The target is a DUF5082 domain-containing protein from Lachnospiraceae.

Target sequence: MSCRCGDIRRCRTDIRKIRAAITKMEGLRGIDSTIRSDLSSIGGDNSMYMTPFNIGNIAETESQMHREIELQTSNIISRLRDEIDYLNDELEDMRDEDYDYHHRDDD

Starting binder sequence: NKIMSLDEVLSKVIKIMRSPEPPDPDEIRDLIFNTNILIKNIEEAIEELDPDDSSTLIEEMKELADQLKDVAEYLKKKL

Predicted complex (target, then binder):
């Protein structure tokens, strides 16, 4: 069994990279102080009339295009935050394991 | 030279699509500028991620950037 020092360093690097990506993605939304608690609260639009928006391979209404892009953006940010939460949990376990391994016999 | 959010850009693009009146060329140029900034932010976010660990998410981010590139092309045709 080896120490966890290398794993901890890689995990911290991954967290830093994902935080940088989140910062860039949140710049798309004009971030204010309420974003943390309201990630799933994209406004609903019940417009039922379709006008094809033929860009590339998909025909969409103008309102559907807006909603889909906003939802995709919110989903990406949420998944990045979930990955950070997972890595923080892993990091905490690694730190505890590394501390116990290095300090239990020497003290 | 105003910096606009994704919601702000898309809302104005939708108004242009729905309006029978010709759009103001200065507004179109401003929207193109801001759309390109949004695209750049997504592309920079992709560059931060490890493709071995995040390949599906990176594909979705590329699709989002491509959709915004299509919006920018639409706007260029309105000039």
């Amino acid at each position: 069994m080896s120490c966890r020092c290398g794993d901890i360093r890689r995990c911290r690097t991954d967290i830093r990279k994902i935080r940088a990506a989140i910062t860039k993605m949140e710049g798309l939304r004009g971030i204010d102080s309420t974003i943390r608690s309201d990630l799933s609260s994209i406004g609903g639009d019940n417009s039922m009339y379709m006008t094809p928006f033929n860009i590339g391979n998909i025909a969409e209404t103008e309102s559907q295009m807006h909603r889909e892009i906003e939802l995709q953006t919110s989903n990406i940010i949420s998944r990045l935050r979930d990955e950070i939460d997972y890595l923080n949990d892993e990091l905490e376990d690694m730190r505890d394991e590394d501390y116990d391994y290095h300090h239990r016999d020497d003290d | 030279n105003k910096i606009m959010s994704l919601d702000e850009v898309l809302s104005k693009v939708i108004k242009i699509m729905r309006s029978p009146e010709p759009p103001d060329p200065d507004e179109i140029r401003d929207l193109i500028f801001n759309t390109n900034i949004l695209i750049k932010n997504i592309e920079e976010a992709i560059e931060e991620l490890d493709p071995d660990d995040s390949s599906t998410l990176i594909e979705e981010m590329k699709e989002l950037a491509d959709q915004l590139k299509d919006v920018a092309e639409y706007l260029k045709k309105k000039l």

All structures and binding changes described here are computed predictions, and none has been confirmed by measurement.

## Step 1: E48K

Is the binder's E48K mutation likely to gain or lose affinity?

Prediction: Likely to lose a great deal. E48, on the binder's second helix, rests against the target's A20 and A21. With lysine there, the complex cannot be modelled reliably. The target's K17 and K24 lie nearby, so charge repulsion is a plausible cause. The starting design remains the current lead.

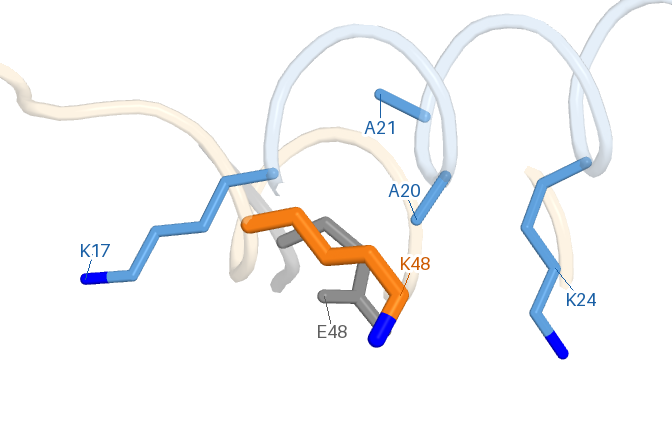
E48K near the target's K17, A20, A21 and K24, with the old side chain gray, the new one orange and target residues blue. Only one of the repeated predictions is pictured each time, with dashes for its possible hydrogen bonds; the text counts only contacts that most of the models share.

## Step 2: L64H

Is there any binding benefit from L64H?

Prediction: Yes, a predicted benefit. L64, on the binder's third helix, packs against the target's I69, Q72 and T73. Histidine keeps these contacts, reaches I76 and hydrogen-bonds to T73. A ring that can both pack and hydrogen-bond seems to suit this partly polar patch. L64H joins the current lead.

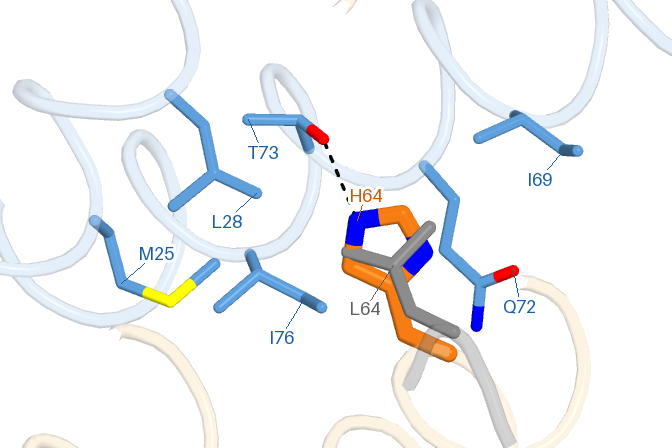
L64H with the target's I69, Q72, T73 and I76.

## Step 3: E48R

Is E48R worth synthesizing if the goal is tighter binding?

Prediction: No, it probably binds far worse. Where glutamate lies against the target's A20 and A21, arginine leaves no dependable binding pose. Lysine and arginine differ in shape but share a positive charge, which strengthens the inference that this lysine-flanked site repels cations. E48 stays.

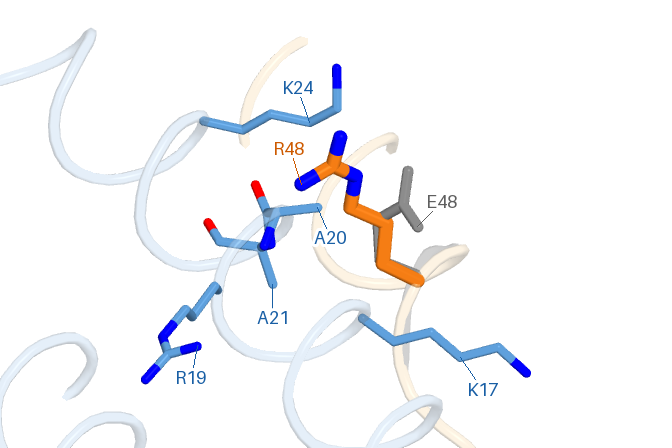
E48R, laid onto the earlier design's pose, near the target's K17, A20, A21 and K24.

## Step 4: N41E and E48D

After N41E and E48D together, does binding go down?

Prediction: Yes, it goes down. On the binder's second helix, E41 touches the target's L28 just as N41 does. The shorter D48 gives up packing on the target's A20 and A21 and forms a salt bridge with K24, while the binder's E44 loses its own bridge to that lysine. The acids may compete for it, but neither mutation can be blamed separately. Both are dropped.

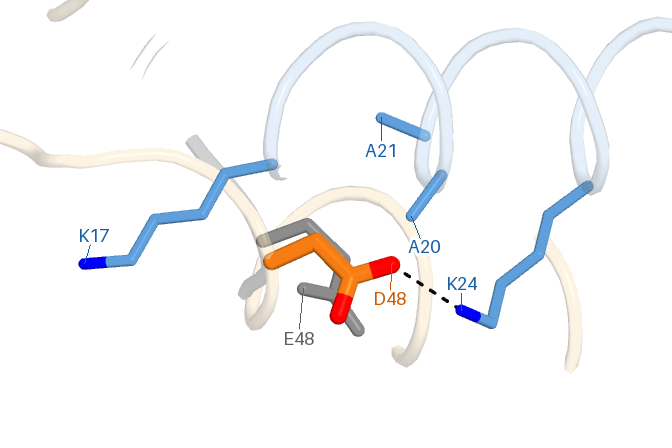
E48D with the target's K17, A20, A21 and K24.

## Step 5: Q67N

What is the impact of Q67N on binding strength?

Prediction: Binding strength increases. Q67, on the binder's third helix, touches the target's M50 and I69. Asparagine lets go of M50, keeps I69 and hydrogen-bonds to the target's Q72, which now also bonds to the binder's H64. The shorter amide appears to complete a small polar network. Q67N is carried forward alongside L64H.

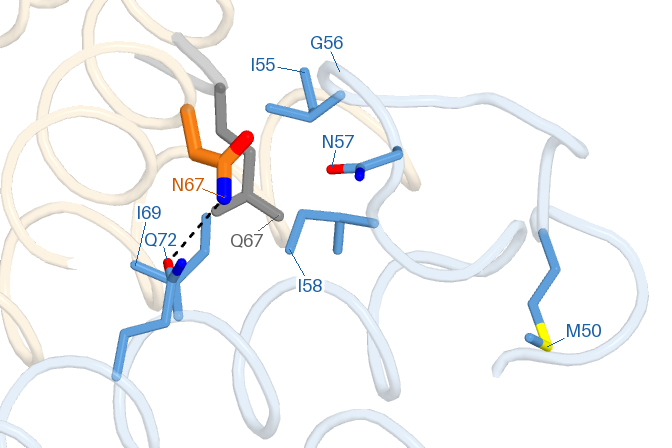
Q67N with the target's M50, I69 and Q72.

## Step 6: D7G

Is the effect of D7G on affinity positive, negative or null?

Prediction: Strongly negative. In the current lead, D7 on the binder's first helix forms a salt bridge with the target's R36, a hydrogen bond to H66 and a backbone hydrogen bond to E70. Glycine loses these and only grazes the target. The aspartate's polar contacts seem to outweigh any repulsion from the target's acidic E70, and glycine may also loosen the helix. D7 is kept.

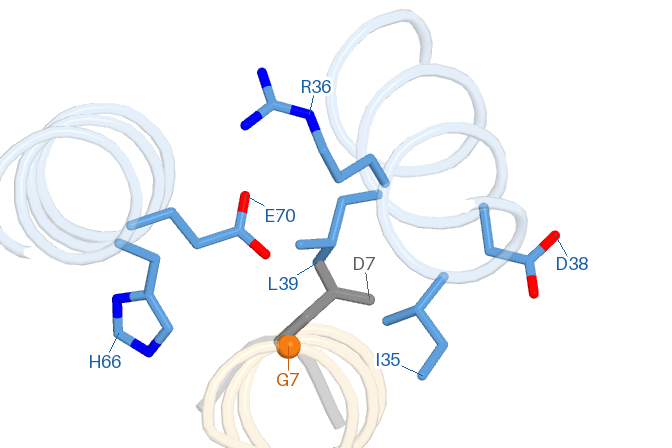
D7G with the target's R36, H66 and E70.

## Step 7: H64L

Should H64L be expected to gain or lose affinity?

Prediction: Likely to lose it. This mutation restores the original leucine, now with the binder's N67 present. Leucine packs against the target's Q72, T73 and I76, but leaves I69 and cannot reproduce histidine's hydrogen bonds to Q72 and T73. Together with step 2, this suggests that the position needs polarity as well as bulk. H64 stays.

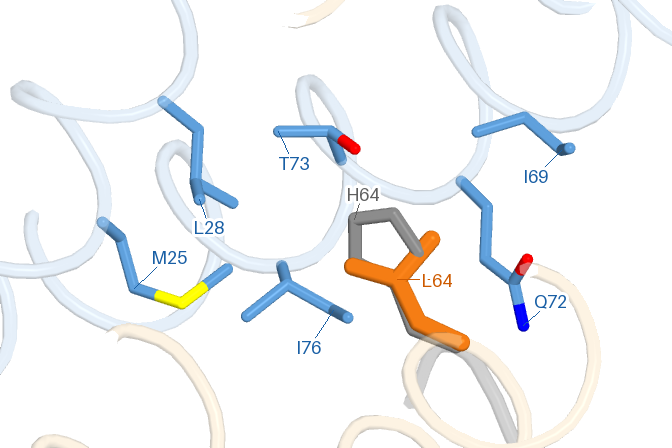
H64L with the target's I69, Q72, T73 and I76.

## Step 8: R18Q

Does R18Q bring any binding benefit?

Prediction: No benefit, no harm. R18, on the binder's first helix, hydrogen-bonds to the target's S63. Glutamine loses that bond and only brushes the target's A59 and E62, so neither the bond nor the positive charge appears essential. The current lead keeps R18.

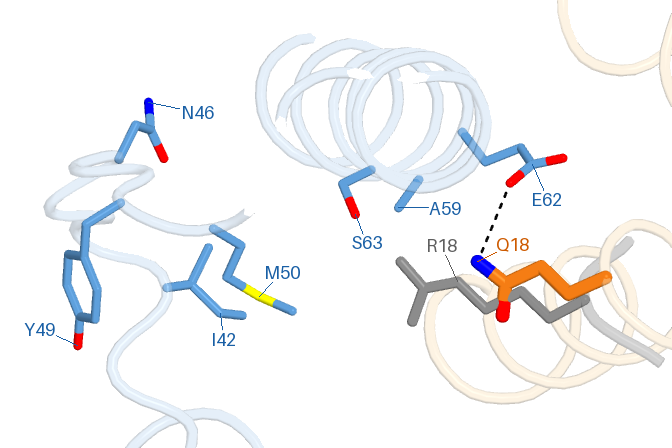
R18Q with the target's A59, E62 and S63.

## Step 9: D7I

For tighter binding, is D7I worth making?

Prediction: No, it probably binds much more weakly. Isoleucine trades the aspartate's polar contacts with the target's R36, H66 and E70 for packing against I35 and L39. With glycine and isoleucine both faring so poorly, the likeliest common cause is loss of the carboxylate, for which hydrophobic contact does not compensate. D7 remains.

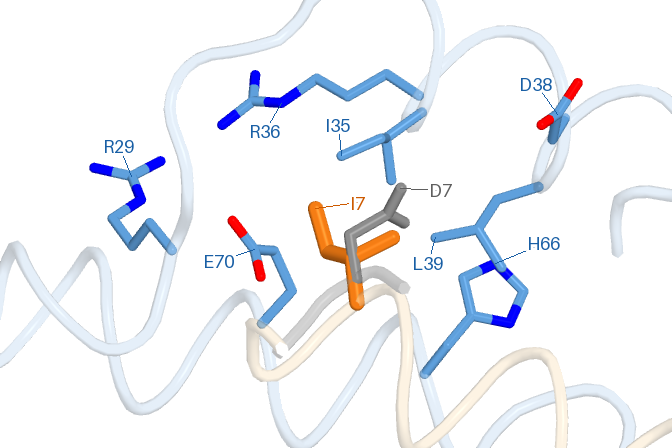
D7I with the target's I35, R36, L39, H66 and E70.

## Step 10: R18H

Does binding fall after R18H?

Prediction: Yes, it falls. Histidine loses arginine's hydrogen bond to the target's S63 and makes only glancing contact with E62. Glutamine loses the same bond at no evident cost, so the contacts do not explain the difference. The mutation is set aside.

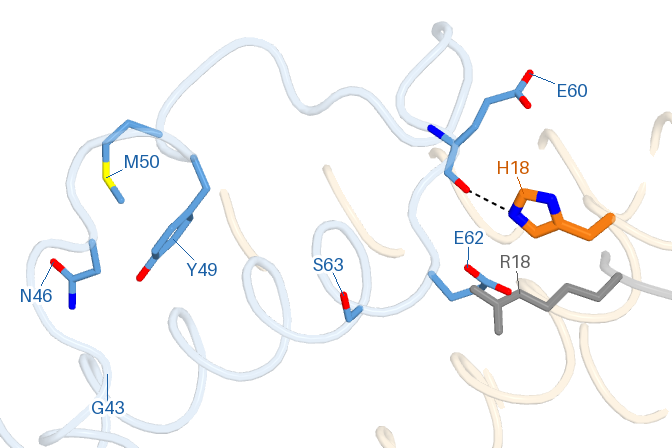
R18H with the target's E62 and S63.

## Step 11: R18Y

How does R18Y affect binding strength?

Prediction: Binding strength decreases. In place of the bond to the target's S63, tyrosine hydrogen-bonds to the backbone of I58 and A59 and packs against both, as well as E62. Meanwhile, the binder's M17 loses touch with the target's M65. Added contacts need not help: across the variants tried here, flexible polar chains seem to fit better than rings. R18 is retained.

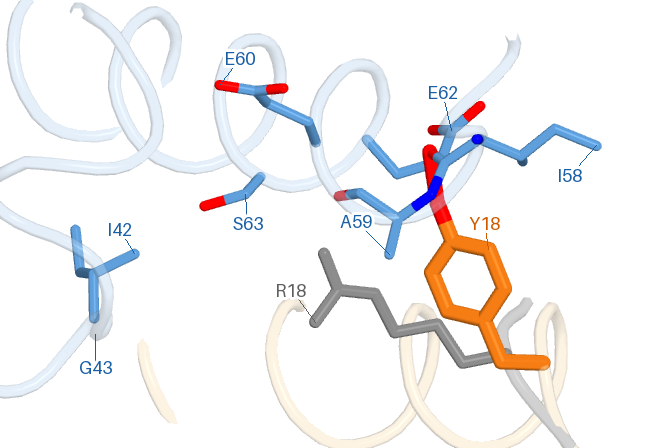
R18Y with the target's I58, A59, E62 and S63.

## Step 12: L57F

Is L57F positive, negative or null for affinity?

Prediction: Negative, by a wide margin. L57, on the binder's third helix, nestles against the target's I76, R79 and L80. Phenylalanine yields no trustworthy model of the complex, so its contacts cannot be read. Although also hydrophobic, its ring may be too large and rigid for the space. L57 stays.

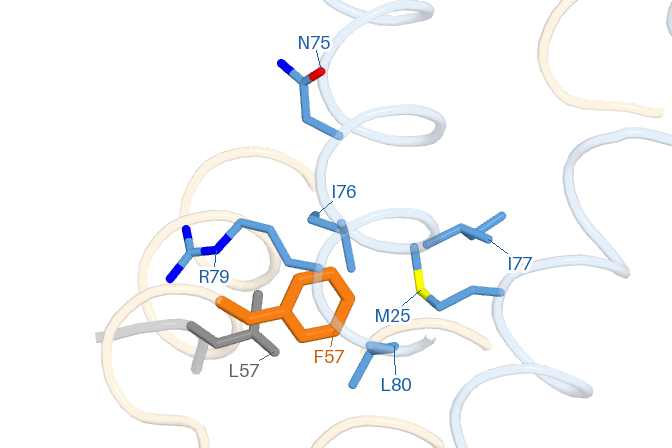
L57F, laid onto the earlier design's pose, near the target's I76, R79 and L80.

## Step 13: T56E

Is T56E likely to raise or lower affinity?

Prediction: Likely neither; affinity probably holds. T56, on the binder's third helix, only skims the target's R79, and glutamate does the same. An acid near an arginine could form a salt bridge, but none appears, perhaps because this position is too peripheral. The current lead is unchanged.

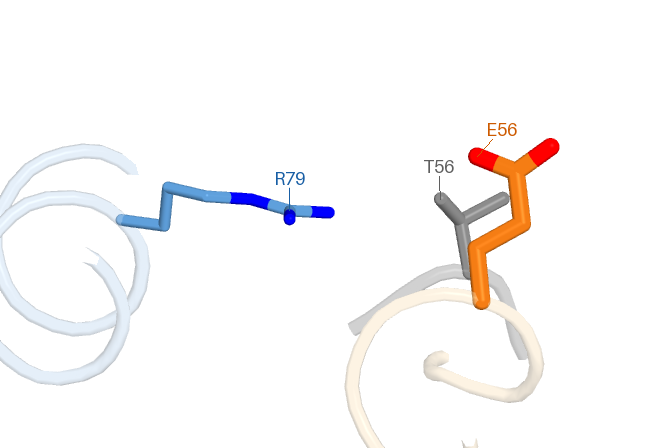
T56E beside the target's R79.

## Step 14: L6I

Is there anything to gain in binding from L6I?

Prediction: No, it is a liability. L6, at the start of the binder's first helix, makes a backbone hydrogen bond with the target's L28 and packs against L28, I69 and E70. Isoleucine keeps the bond but loses contact with E70. The two side chains are isomers, so where the chain branches probably matters. L6 is kept.

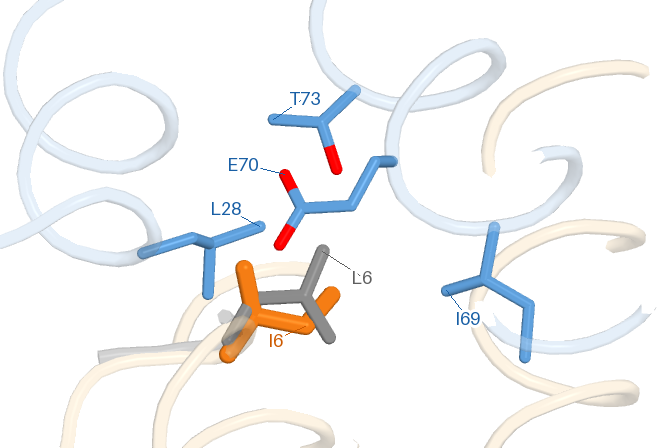
L6I with the target's L28, I69 and E70.

## Step 15: L10V

Would L10V be worth synthesizing for tighter binding?

Prediction: No, it probably binds far worse. L10, on the binder's first helix, packs against the target's H66 and I69. Valine keeps both and adds M65, but elsewhere the binder's L6, R18 and N41 lose contact with the target's E70, S63 and L28, respectively. The shorter, branched side chain may shift how the binder sits, though the contacts do not fully explain so large a drop. L10 remains.

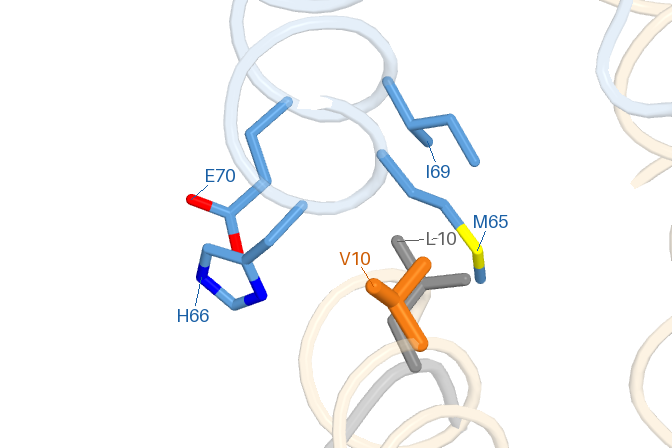
L10V with the target's M65, H66, I69 and E70.

## Step 16: S54Y and E60D

With S54Y and E60D together, does binding go down?

Prediction: No, it goes up instead. Both lie on the binder's third helix. S54 has no lasting contact with the target, whereas tyrosine packs against the target's I18 and E83 and hydrogen-bonds to E83. The binder's L49 gives up I18, and D60 preserves the salt bridge that E60 makes with the target's R79. Tyrosine's reach offers a plausible explanation, but neither mutation is tested alone, so the credit belongs to the pair. Both are carried forward.

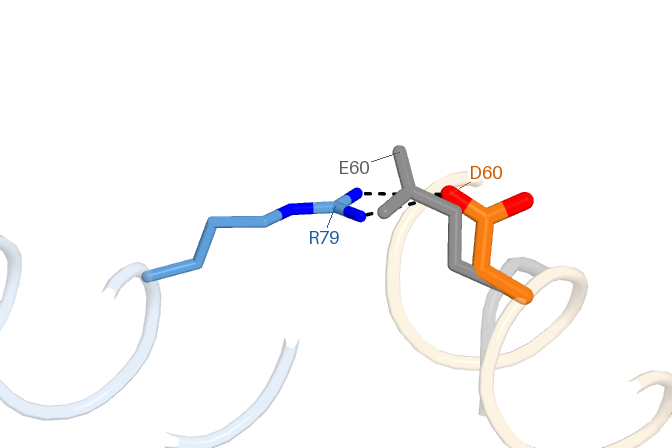
E60D beside the target's R79.

## What this target wants

The best design overall combines S54Y, E60D, L64H and Q67N. It is predicted to bind far better than the starting design, with a confidently modelled interface.

Final binder sequence: NKIMSLDEVLSKVIKIMRSPEPPDPDEIRDLIFNTNILIKNIEEAIEELDPDDYSTLIEDMKEHADNLKDVAEYLKKKL

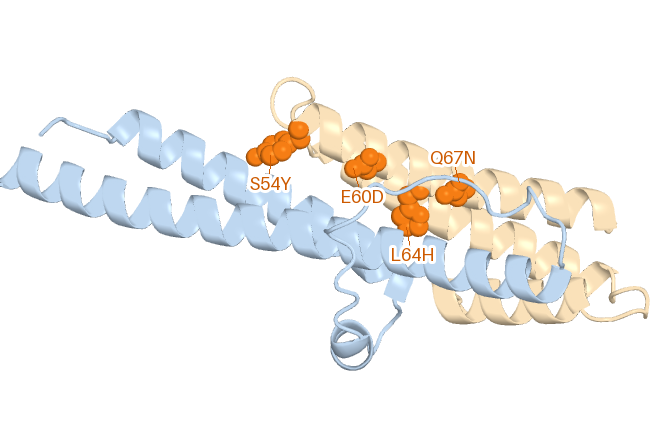
The whole final complex, with the target pale blue, the binder pale orange and side chains that differ from the start as orange spheres.

The predictions favor leucine at binder positions 6, 10 and 57, packing around the target's L28, I69 and I76. The binder's L38, I42 and M61 add hydrophobic contact around the target's M25 and L28, though they are untested.

Among polar contacts, the predictions favor aspartate at binder position 7 near the target's H66, glutamate at 48 beside A20 and A21, and histidine at 64 with asparagine at 67 to hydrogen-bond around Q72 and T73. They also favor tyrosine at 54 paired with aspartate at 60, engaging the target's E83 and R79. Binder position 18 accepts arginine or glutamine, and 56 accepts threonine or glutamate.

The predictions argue against positive charge at binder position 48, the N41E and E48D pair, glycine or isoleucine at 7, rings at 18 or 57, and replacing the leucines at 6 and 10 with side chains that branch close to the backbone.